# Side-chain replacements in a minibinder against the HSP18 transcriptional regulator

The target is the HSP18 transcriptional regulator from Actinomycetes.

Target sequence: MAKTDPEDLEQRRREAEELLLAKYGGGRSWLDPVRVMHAVRAAADHYGPGDGEQVEVPAADVLAALTQLDEARAALDTLERDLTRAARRRGASWQQIADHLGLASRSSAESRAVRLERDAATYRGDRYPEKQRAARARDRSGDAWCRANEARLRAATRSLARLGDRWEQLARTASAEQLGTWHRDLDGPALAARLRSLRLVLGSDGAELPGGDAAAARDEVLALLDELIAARHGGKDVSTGQ

Starting binder sequence: DRALIRYLADNPGSPFAQWFFENVAADFIEEFVEEKKENPELREKAAKMSLKEEMAFMLRRFFFGPDDADELEEE

The two are predicted to dock like this:
């Protein structure tokens, strides 16, 4: 626990964000950390001679703005990850990406991208404000769907478990023993996360299915994952409180 | 990175690979699967591959992009 309890640090950050949103948010319901730091700096750097009373910016506001530096850096990392993905999908080489990022080699760009992907997968997730709010909304909607459909997720996982070792490609990725453990021990959101990791195996045309109910088990899991995708995006689309 | 791709494709059930697919690459895997649905050329190419080959191909696209995936000669 470094020097501060992570829960206490998170609470301090939330309090700073509430202050910043209330005083510098410009009527938005969310913070852009770069914009809000600029707003606080601009208020603190008033240049005009006495055009009436000016409210001195308290130290507390400037300190609250400093809490946004980590958020701004994380938002930039998330944006970099997203832009790197977009560039890769559009055919840019890792050498081209390294060149434009000012990195010495393409392996430096590759390593950086893996680190950014790992960091985005951590507990703190996506730090870019708009993406952070969208990711949180998708996660909330997806988790709610998973909890509401836990029984279906368990049944589908159990059906795969009954086939797993006969389906060689699946067993190499998740053994029947693991699938059995998952369906007994994991809740809906955790089950869905594990099933999502199997999506390539389940969707591969090159896989040779064993006989029996393998196609039905595969199809049920894939259908559930499609519903989860729809729930994640539908929740975002129908949320008017955002 | 070539070594990482080979390891992941050869050992998809290892604890590290399962963690990687769940936590690092899950969104990209989803995007790749969705892209296959909409790109007949990609789907036809992938259909000729074993699962191990398709995993390596997908991971080369993740690390190196669609145009460079074959140039790196991953195995």
């Amino acid at each position: 626990m470094a020097k501060t309890d992570p829960e206490d640090l998170e609470q301090r950050r939330r309090e700073a964000e509430e202050l910043l949103l209330a005083k510098y948010g410009g009527g938005r319901s969310w913070l852009d950390p770069v914009r809000v730091m600029h707003a606080v700096r601009a208020a603190a750097d008033h240049y005009g001679p006495g055009d009436g009373e000016q409210v001195e910016v308290p130290a507390a506001d400037v300190l609250a703005a400093l809490t946004q530096l980590d958020e701004a850096r994380a938002a930039l990392d998330t944006l970099e990850r997203d832009l790197t993905r977009a560039a890769r999908r559009r055919g840019a080489s890792w050498q081209q990406i390294a060149d434009h990022l000012g990195l010495a080699s393409r392996s430096s760009a590759e390593s950086r991208a893996v680190r950014l992907e790992r960091d985005a997968a951590t507990y703190r997730g996506d730090r870019y404000p708009e993406k952070q709010r969208a990711a949180r909304a998708r996660d909330r909607s997806g988790d709610a769907w998973c909890r509401a459909n836990e029984a279906r997720l368990r049944a589908a996982t159990r059906s795969l478990a009954r086939l797993g070792d006969r389906w060689e490609q699946l067993a190499r990725t998740a053994s029947a023993e693991q699938l059995g453990t998952w369906h007994r021990d994991l809740d809906g959101p955790a089950l869905a996360a594990r099933l999502r990791s199997l999506r390539l195996v389940l969707g591969s045309d090159g896989a040779e299915l064993p006989g029996g109910d393998a196609a039905a088990a595969r199809d049920e899991v894939l259908a559930l994952l499609d519903e989860l995708i729809a729930a994640r995006h539908g929740g975002k689309d129908v949320s008017t409180g955002q | 990175d070539r070594a990482l791709i080979r390891y992941l494709a050869d050992n998809p059930g290892s604890p590290f690979a399962q963690w990687f697919f769940e936590n690092v690459a899950a969104d990209f895997i989803e995007e790749f699967v969705e892209e296959k649905k909409e790109n007949p050329e990609l789907r036809e190419k992938a259909a000729k591959m074993s699962l191990k080959e398709e995993m390596a191909f997908m991971l080369r696209r993740f690390f190196f992009g669609p145009d460079d995936a074959d140039e790196l000669e991953e195995e």

All structures here are computed models, so every effect on binding is a prediction rather than a measurement.

## The first loop and the flanks of the interface

Round 1 applies p.Pro12Tyr + p.Glu34Ser to the starting binder, the first parent (the best design so far). Pro12 rests against target Arg172 and Thr173, while Glu34 forms a salt bridge with target Arg199, close to the like-charged Asp226. The pair is predicted to be strongly deleterious. Tyr12 reaches target Arg172 and Val201, Ser34 has no lasting partner, and the binder shifts, losing hydrogen bonds from its Gly13 and Gln18. Either a disturbed loop or the missing salt bridge could be responsible.

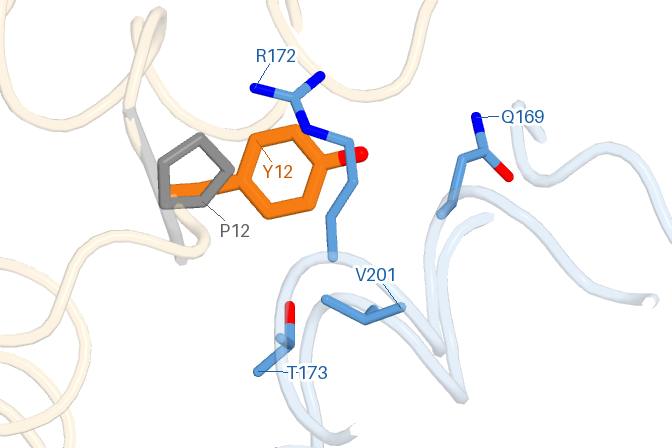
Binder p.Pro12Tyr near target Arg172, Thr173 and Val201, with the old side chain gray, the new one orange and target residues blue. In every panel, a dashed line is a polar contact in that particular model; the text follows the consensus of the predictions, so the two can differ.

Round 2, p.Lys36Tyr + p.Gly65Gln, replaces a lysine that grazes target Gly203 and Ser204 and a loop glycine with no stable contact. The predicted effect is strongly deleterious. The pose moves, Tyr36 finds no partner, and Gln65 only brushes target Tyr24 and Ala39. Such marginal contacts do not explain the loss.

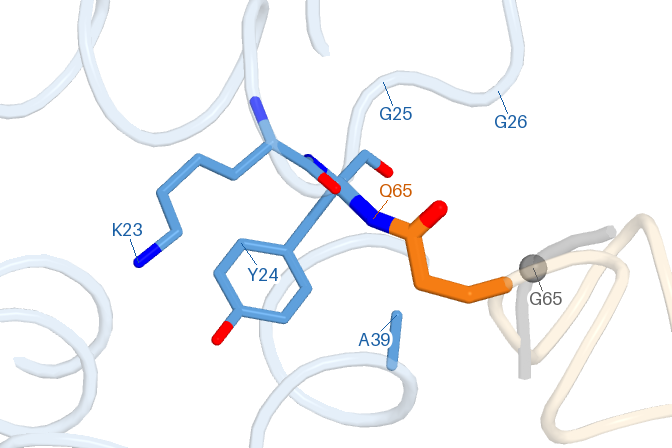
Binder p.Gly65Gln near target Tyr24 and Ala39.

In round 3, p.Glu22Asp + p.Arg43Gln + p.Leu72Tyr, only Glu22 starts out engaged, lying against target Ala193 and pairing with Arg194. This set is predicted to be strongly deleterious. Asp22 hardly reaches either partner, Gln43 skims target Asp205, and Tyr72 stays free. The shorter side chain at 22 is a plausible cause.

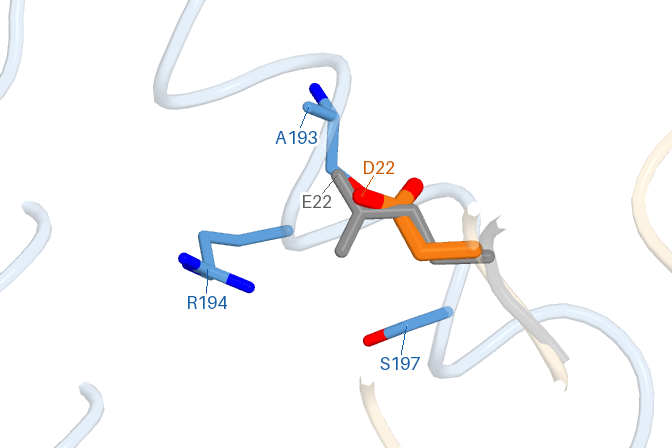
Binder p.Glu22Asp beside target Ala193 and Arg194.

Round 4, p.Glu31Asp + p.Phe62Met, alters two residues without persistent target contacts. The combination is predicted to be beneficial and becomes the parent. Asp31 remains unengaged, while Met62 lightly meets target Arg35 in a shifted pose. Flexible methionine may let the binder settle better, but the contacts offer little explanation.

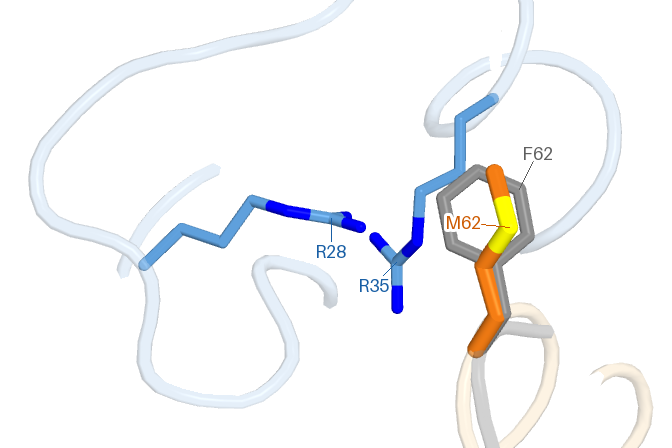
Binder p.Phe62Met near target Arg28 and Arg35.

## The second helix and target Arg196 to Leu200

Round 5 introduces p.Asp1Gly + p.Ile29Val + p.Met55Leu. Asp1 has no steady partner, Ile29 contacts target Arg199 and Leu200, and Met55 also lies against Leu200. Together they are predicted to be deleterious. In the altered pose, Gly1 grazes target Val55 and Glu56, and Val29 and Leu55 both keep Leu200. Val29 no longer reaches Arg199, so reduced packing may contribute.

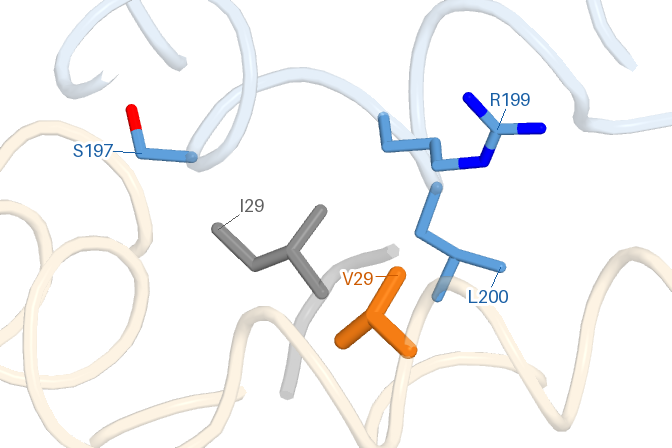
Binder p.Ile29Val beside target Arg199 and Leu200.

Round 6 tests p.Phe28Thr + p.Val33Leu + p.Ala47Leu. Phe28 leans on target Arg28, Val33 sits against target Arg199 and Leu200, and Ala47 just reaches target Asp205. A strongly deleterious effect is predicted. Leu47 meets Asp205 more fully, but Thr28 disengages, Leu33 loses Leu200, and the shifted binder gives up its Glu34 salt bridge. Bulkier leucine at 33 may displace the helix, and losing the aromatic ring may add to the cost.

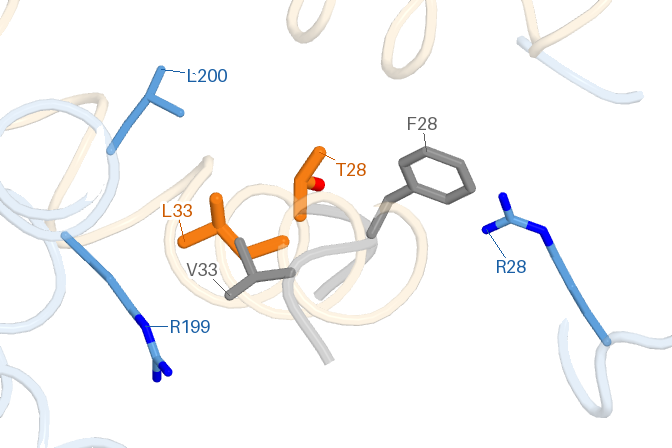
Binder p.Val33Leu and p.Phe28Thr with target Arg28, Arg199 and Leu200.

Round 7, p.Phe28Val + p.Glu30Met, changes the same phenylalanine and a glutamate that pairs with target Arg196 and contacts Arg199 and Ile229. The prediction is deleterious. Val28 scarcely reaches target Arg28, and Met30 keeps the glutamate's neighbors but cannot form a salt bridge. As the pose moves, binder Glu34 also loses its bridge to Arg199. Packing alone seems a poor substitute for charge among these arginines.

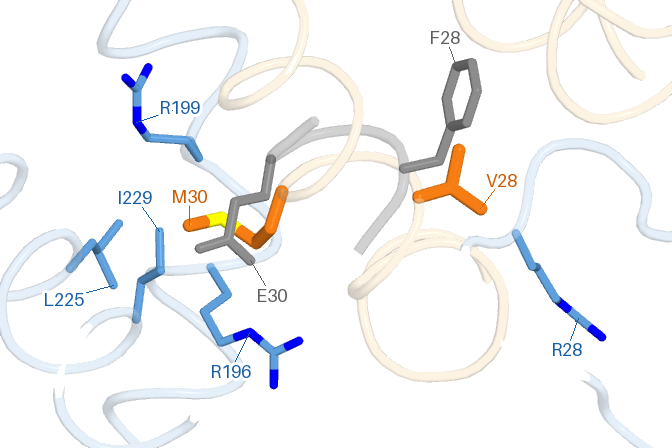
Binder p.Glu30Met and p.Phe28Val with target Arg28, Arg196, Arg199 and Ile229.

Round 8 combines p.Glu22Gln + p.Glu30Asp + p.Phe63Met. The glutamates pair with target Arg194 and Arg196, respectively, and Phe63 rests on target His38. These replacements are predicted to be beneficial, and all are carried forward. Gln22 hydrogen-bonds to Arg194 and contacts target Ser197, Asp30 bridges both Arg196 and Arg199, and Met63 moves to target Ala22, although binder Ile29 loses Leu200. The shorter acid at 30 may be better placed between the arginines, but its contribution is not isolated.

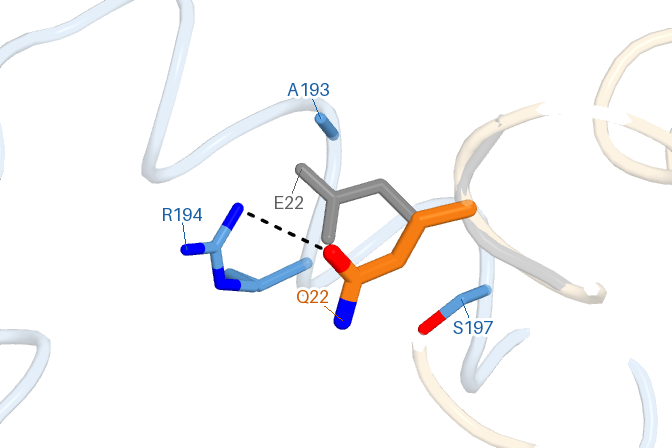
Binder p.Glu22Gln beside target Ala193, Arg194 and Ser197.

Round 9 makes p.Pro12Val + p.Asp30Glu + p.Lys37Glu. Pro12 contacts target Arg172 and Thr173, Asp30 holds Arg196 and Arg199, and Lys37 pairs with target Asp226 despite the nearby positive Arg199. The outcome is predicted to be strongly deleterious. Val12 keeps only Thr173, Glu37 disengages, and neither Glu30 nor binder Glu34 bridges to Arg199. The unraveling of this charge network is a likely factor.

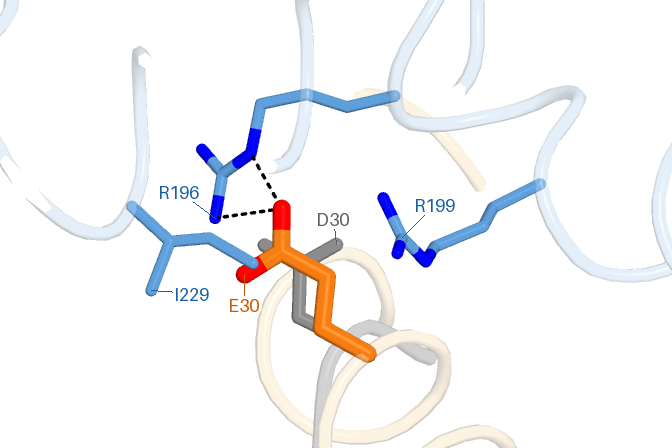
Binder p.Asp30Glu with target Arg196, Arg199 and Ile229.

## The target's N-terminal region and the adjoining surface

Round 10, p.Pro15Tyr + p.Lys37Tyr + p.Met63Trp, replaces an unengaged proline, the lysine paired with target Asp226, and the methionine against target Ala22. It is predicted to be strongly deleterious. The model cannot place this variant reliably, so its contacts are unknown. Crowding by the aromatic rings and loss of the lysine's charge are both possible causes.

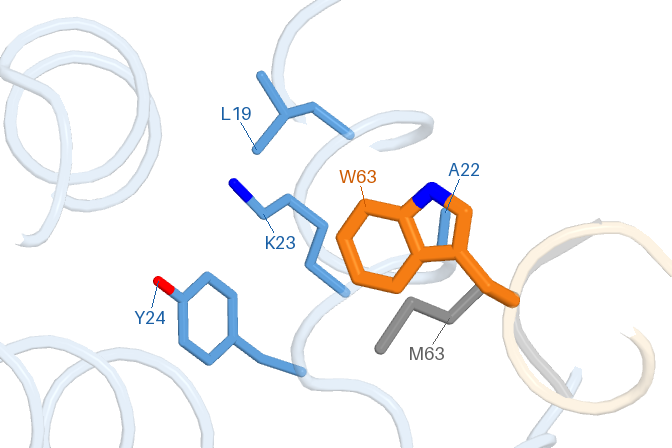
Binder p.Met63Trp, overlaid on the parent's pose, near target Ala22, Lys23 and Tyr24.

In round 11, p.Phe21Thr + p.Ala26Tyr + p.Glu34Gln, the original residues respectively cover target Ser197, graze Arg196 and pair with Arg199. The set is predicted to be strongly deleterious. Tyr26 gains hydrogen bonds to target Arg28 and Arg35 and lies against Arg196, but Thr21 makes only slight contact and Gln34 none that lasts. As in round 1, removing the charge at 34 may be costly.

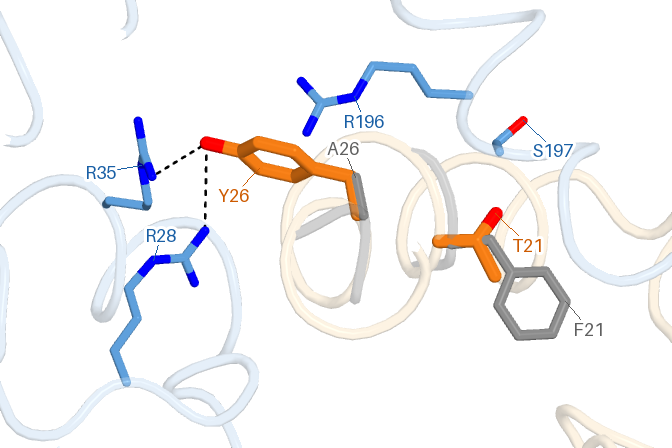
Binder p.Ala26Tyr and p.Phe21Thr with target Arg28, Arg35, Arg196 and Ser197.

Round 12 introduces p.Phe16Leu + p.Glu54Pro + p.Met55Ser. Phe16 sits against target Ala43 and Tyr47, and the other two against target Leu200. The predicted effect is strongly deleterious. Leu16 keeps its partners and adds target His46, but Pro54 meets target Gln169 instead, Ser55 nearly loses Leu200, and binder Leu51 leaves Gln169 and Val201. Proline probably distorts the fourth helix, while serine offers little nonpolar surface.

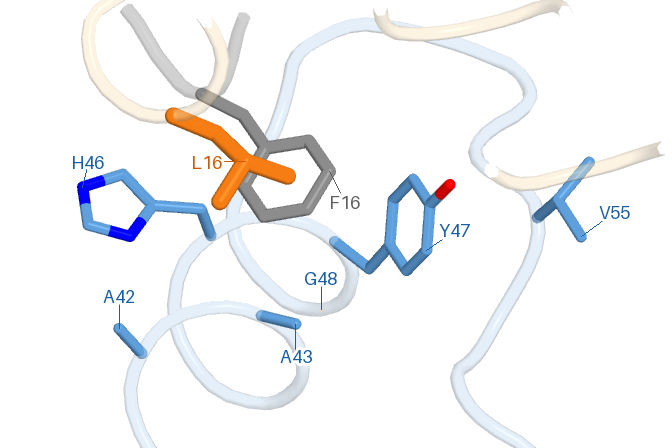
Binder p.Phe16Leu beside target Ala43, His46 and Tyr47.

Round 13, p.Tyr7His + p.Phe21Leu + p.Met55Ile, changes residues touching target Val55, Ser197 and Leu200, respectively. It is predicted to be neutral, and the parent is retained. His7 switches to target Tyr47, Leu21 only brushes Ser197, and Ile55 maintains the Leu200 contact. These positions appear to tolerate some changes that preserve ring or hydrophobic character, unless opposing effects cancel.

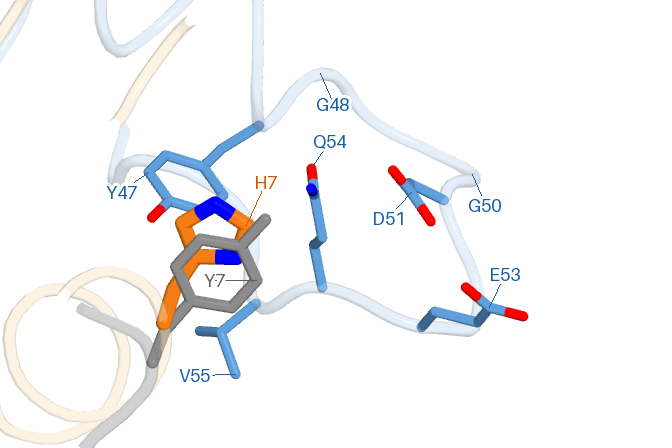
Binder p.Tyr7His near target Tyr47 and Val55.

## Polar contacts around the target's arginines

Round 14 applies p.Pro12Gln + p.Gln22Asp + p.Phe28Gln. Pro12 adjoins target Arg172 and Thr173, Gln22 engages target Arg194 and Ser197, and Phe28 now skims target Gly26 and Gly27. The result is predicted to be strongly deleterious. Gln12 hydrogen-bonds to Thr173, Asp22 forms a salt bridge with Arg194, and Gln28 grazes Gly26. However, position 12 loses Arg172, position 22 loses Ser197, and binder Met58 leaves Leu200. New polar bonds apparently fail to offset lost packing or loop rigidity.

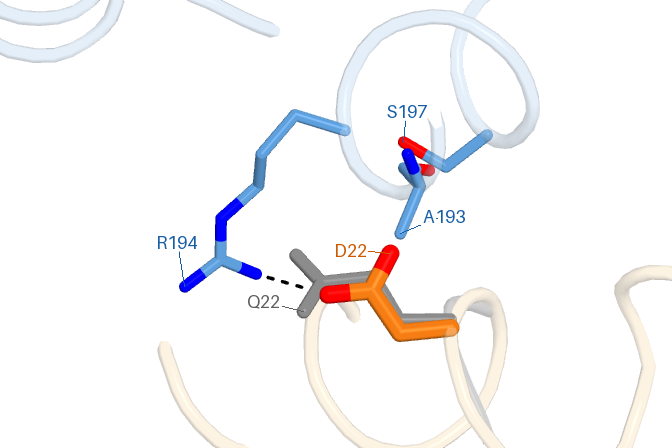
Binder p.Gln22Asp beside target Arg194 and Ser197.

Round 15 tests p.Asp1Ser + p.Val24Ile + p.Ala26Asp. Asp1 now pairs with target Lys23, Val24 rests on target Tyr24, and Ala26 lies just within reach of target Arg196. The combination is predicted to be beneficial and becomes the parent. Ser1 keeps contact with Lys23 without the salt bridge. Ile24 adds target Ala39 and a backbone hydrogen bond to target Arg28, while Asp26 forms salt bridges with Arg28, Arg35 and Arg196. Placing an acid in this positive cluster is an attractive explanation, though the isoleucine may share the credit.

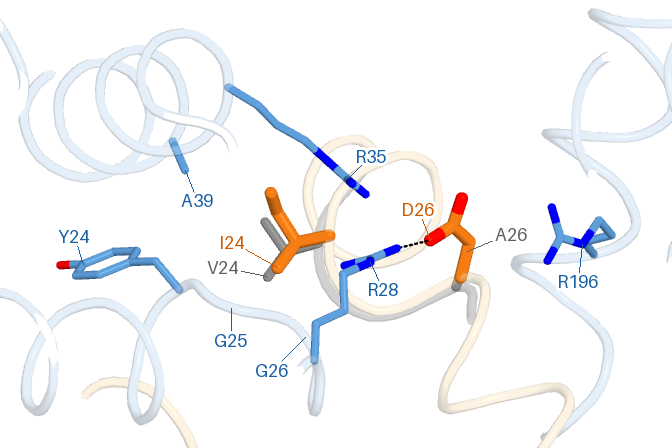
Binder p.Val24Ile and p.Ala26Asp with target Tyr24, Arg28, Arg35, Ala39 and Arg196.

Round 16 makes p.Leu4Tyr + p.Gln18Asp + p.Asp27Asn. Leu4 contacts target Tyr47, Gln18 hydrogen-bonds to target Gln178 and the Thr173 backbone, and Asp27 pairs with target Arg28, Arg196 and Arg232. A strongly deleterious effect is predicted, and no dependable binding arrangement emerges. Chemically, asparagine lacks the charge for those bridges, and aspartate cannot donate glutamine's side-chain hydrogen bonds.

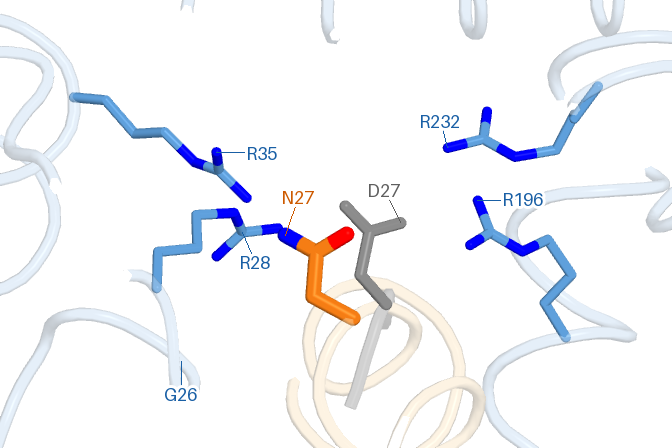
Binder p.Asp27Asn, overlaid on the parent's pose, near target Arg28, Arg196 and Arg232.

Round 17, p.Phe21His + p.Asp30Ser + p.Leu51His, alters the ring against target Ser197, the acid between Arg196 and Arg199, and the leucine against target Gln169 and Val201. This set is predicted to be strongly deleterious. Its placement is too uncertain for contacts to be read, but removing a central charge while making two hydrophobic positions polar could account for the result.

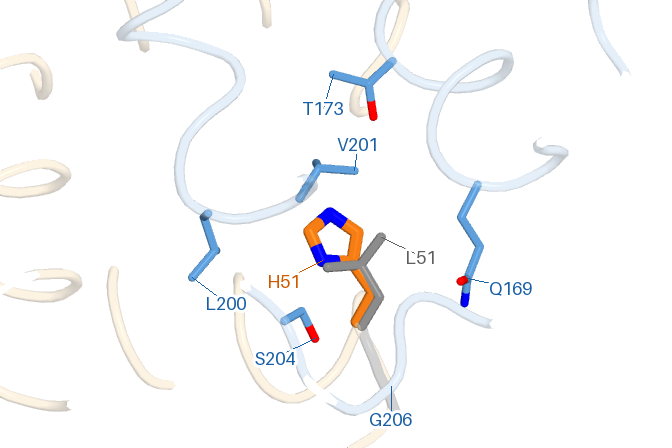
Binder p.Leu51His, overlaid on the parent's pose, near target Gln169, Leu200 and Val201.

## The interface as a whole

The best design comes from round 15 and also carries the replacements of rounds 4 and 8. It is predicted to bind far better than the starting binder, with a confidently modeled interface.

Final binder sequence: SRALIRYLADNPGSPFAQWFFQNIADDFIDDFVEEKKENPELREKAAKMSLKEEMAFMLRRMMFGPDDADELEEE

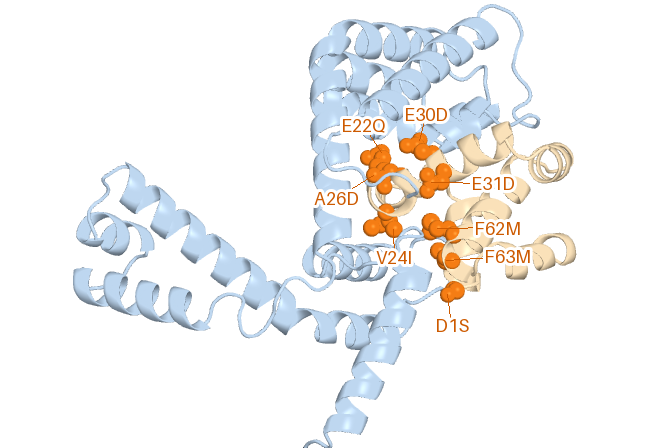
The final complex, with the target pale blue, the binder pale orange and side chains that differ from the start shown as orange spheres.

Because every round combines replacements, preferences at single positions remain inferences. The predictions chiefly favor an acidic face on the binder's second helix: Asp26, Asp27, Asp30 and Glu34, facing target Arg28, Arg35, Arg196, Arg199 and Arg232. Binder Lys37 complements target Asp226. Opposite target Arg194, length seems to matter more than charge, with glutamine at binder position 22 favored over aspartate.

The models also favor hydrophobic side chains beside these charges. Binder Phe32, Met55 and Met58 cover target Leu200, Leu51 meets target Val201, and Phe16, Trp19 and Ile24 line the target helix running through Ala39 and Ala43. Binder Pro12 and Gln18 are worth keeping beside target Thr173, as every variant altering either fares much worse in prediction. The changes to avoid are neutralizing the binder's acidic face, replacing Lys37 or Phe28, putting polar residues at 21, 51 or 55, and introducing proline into the fourth helix.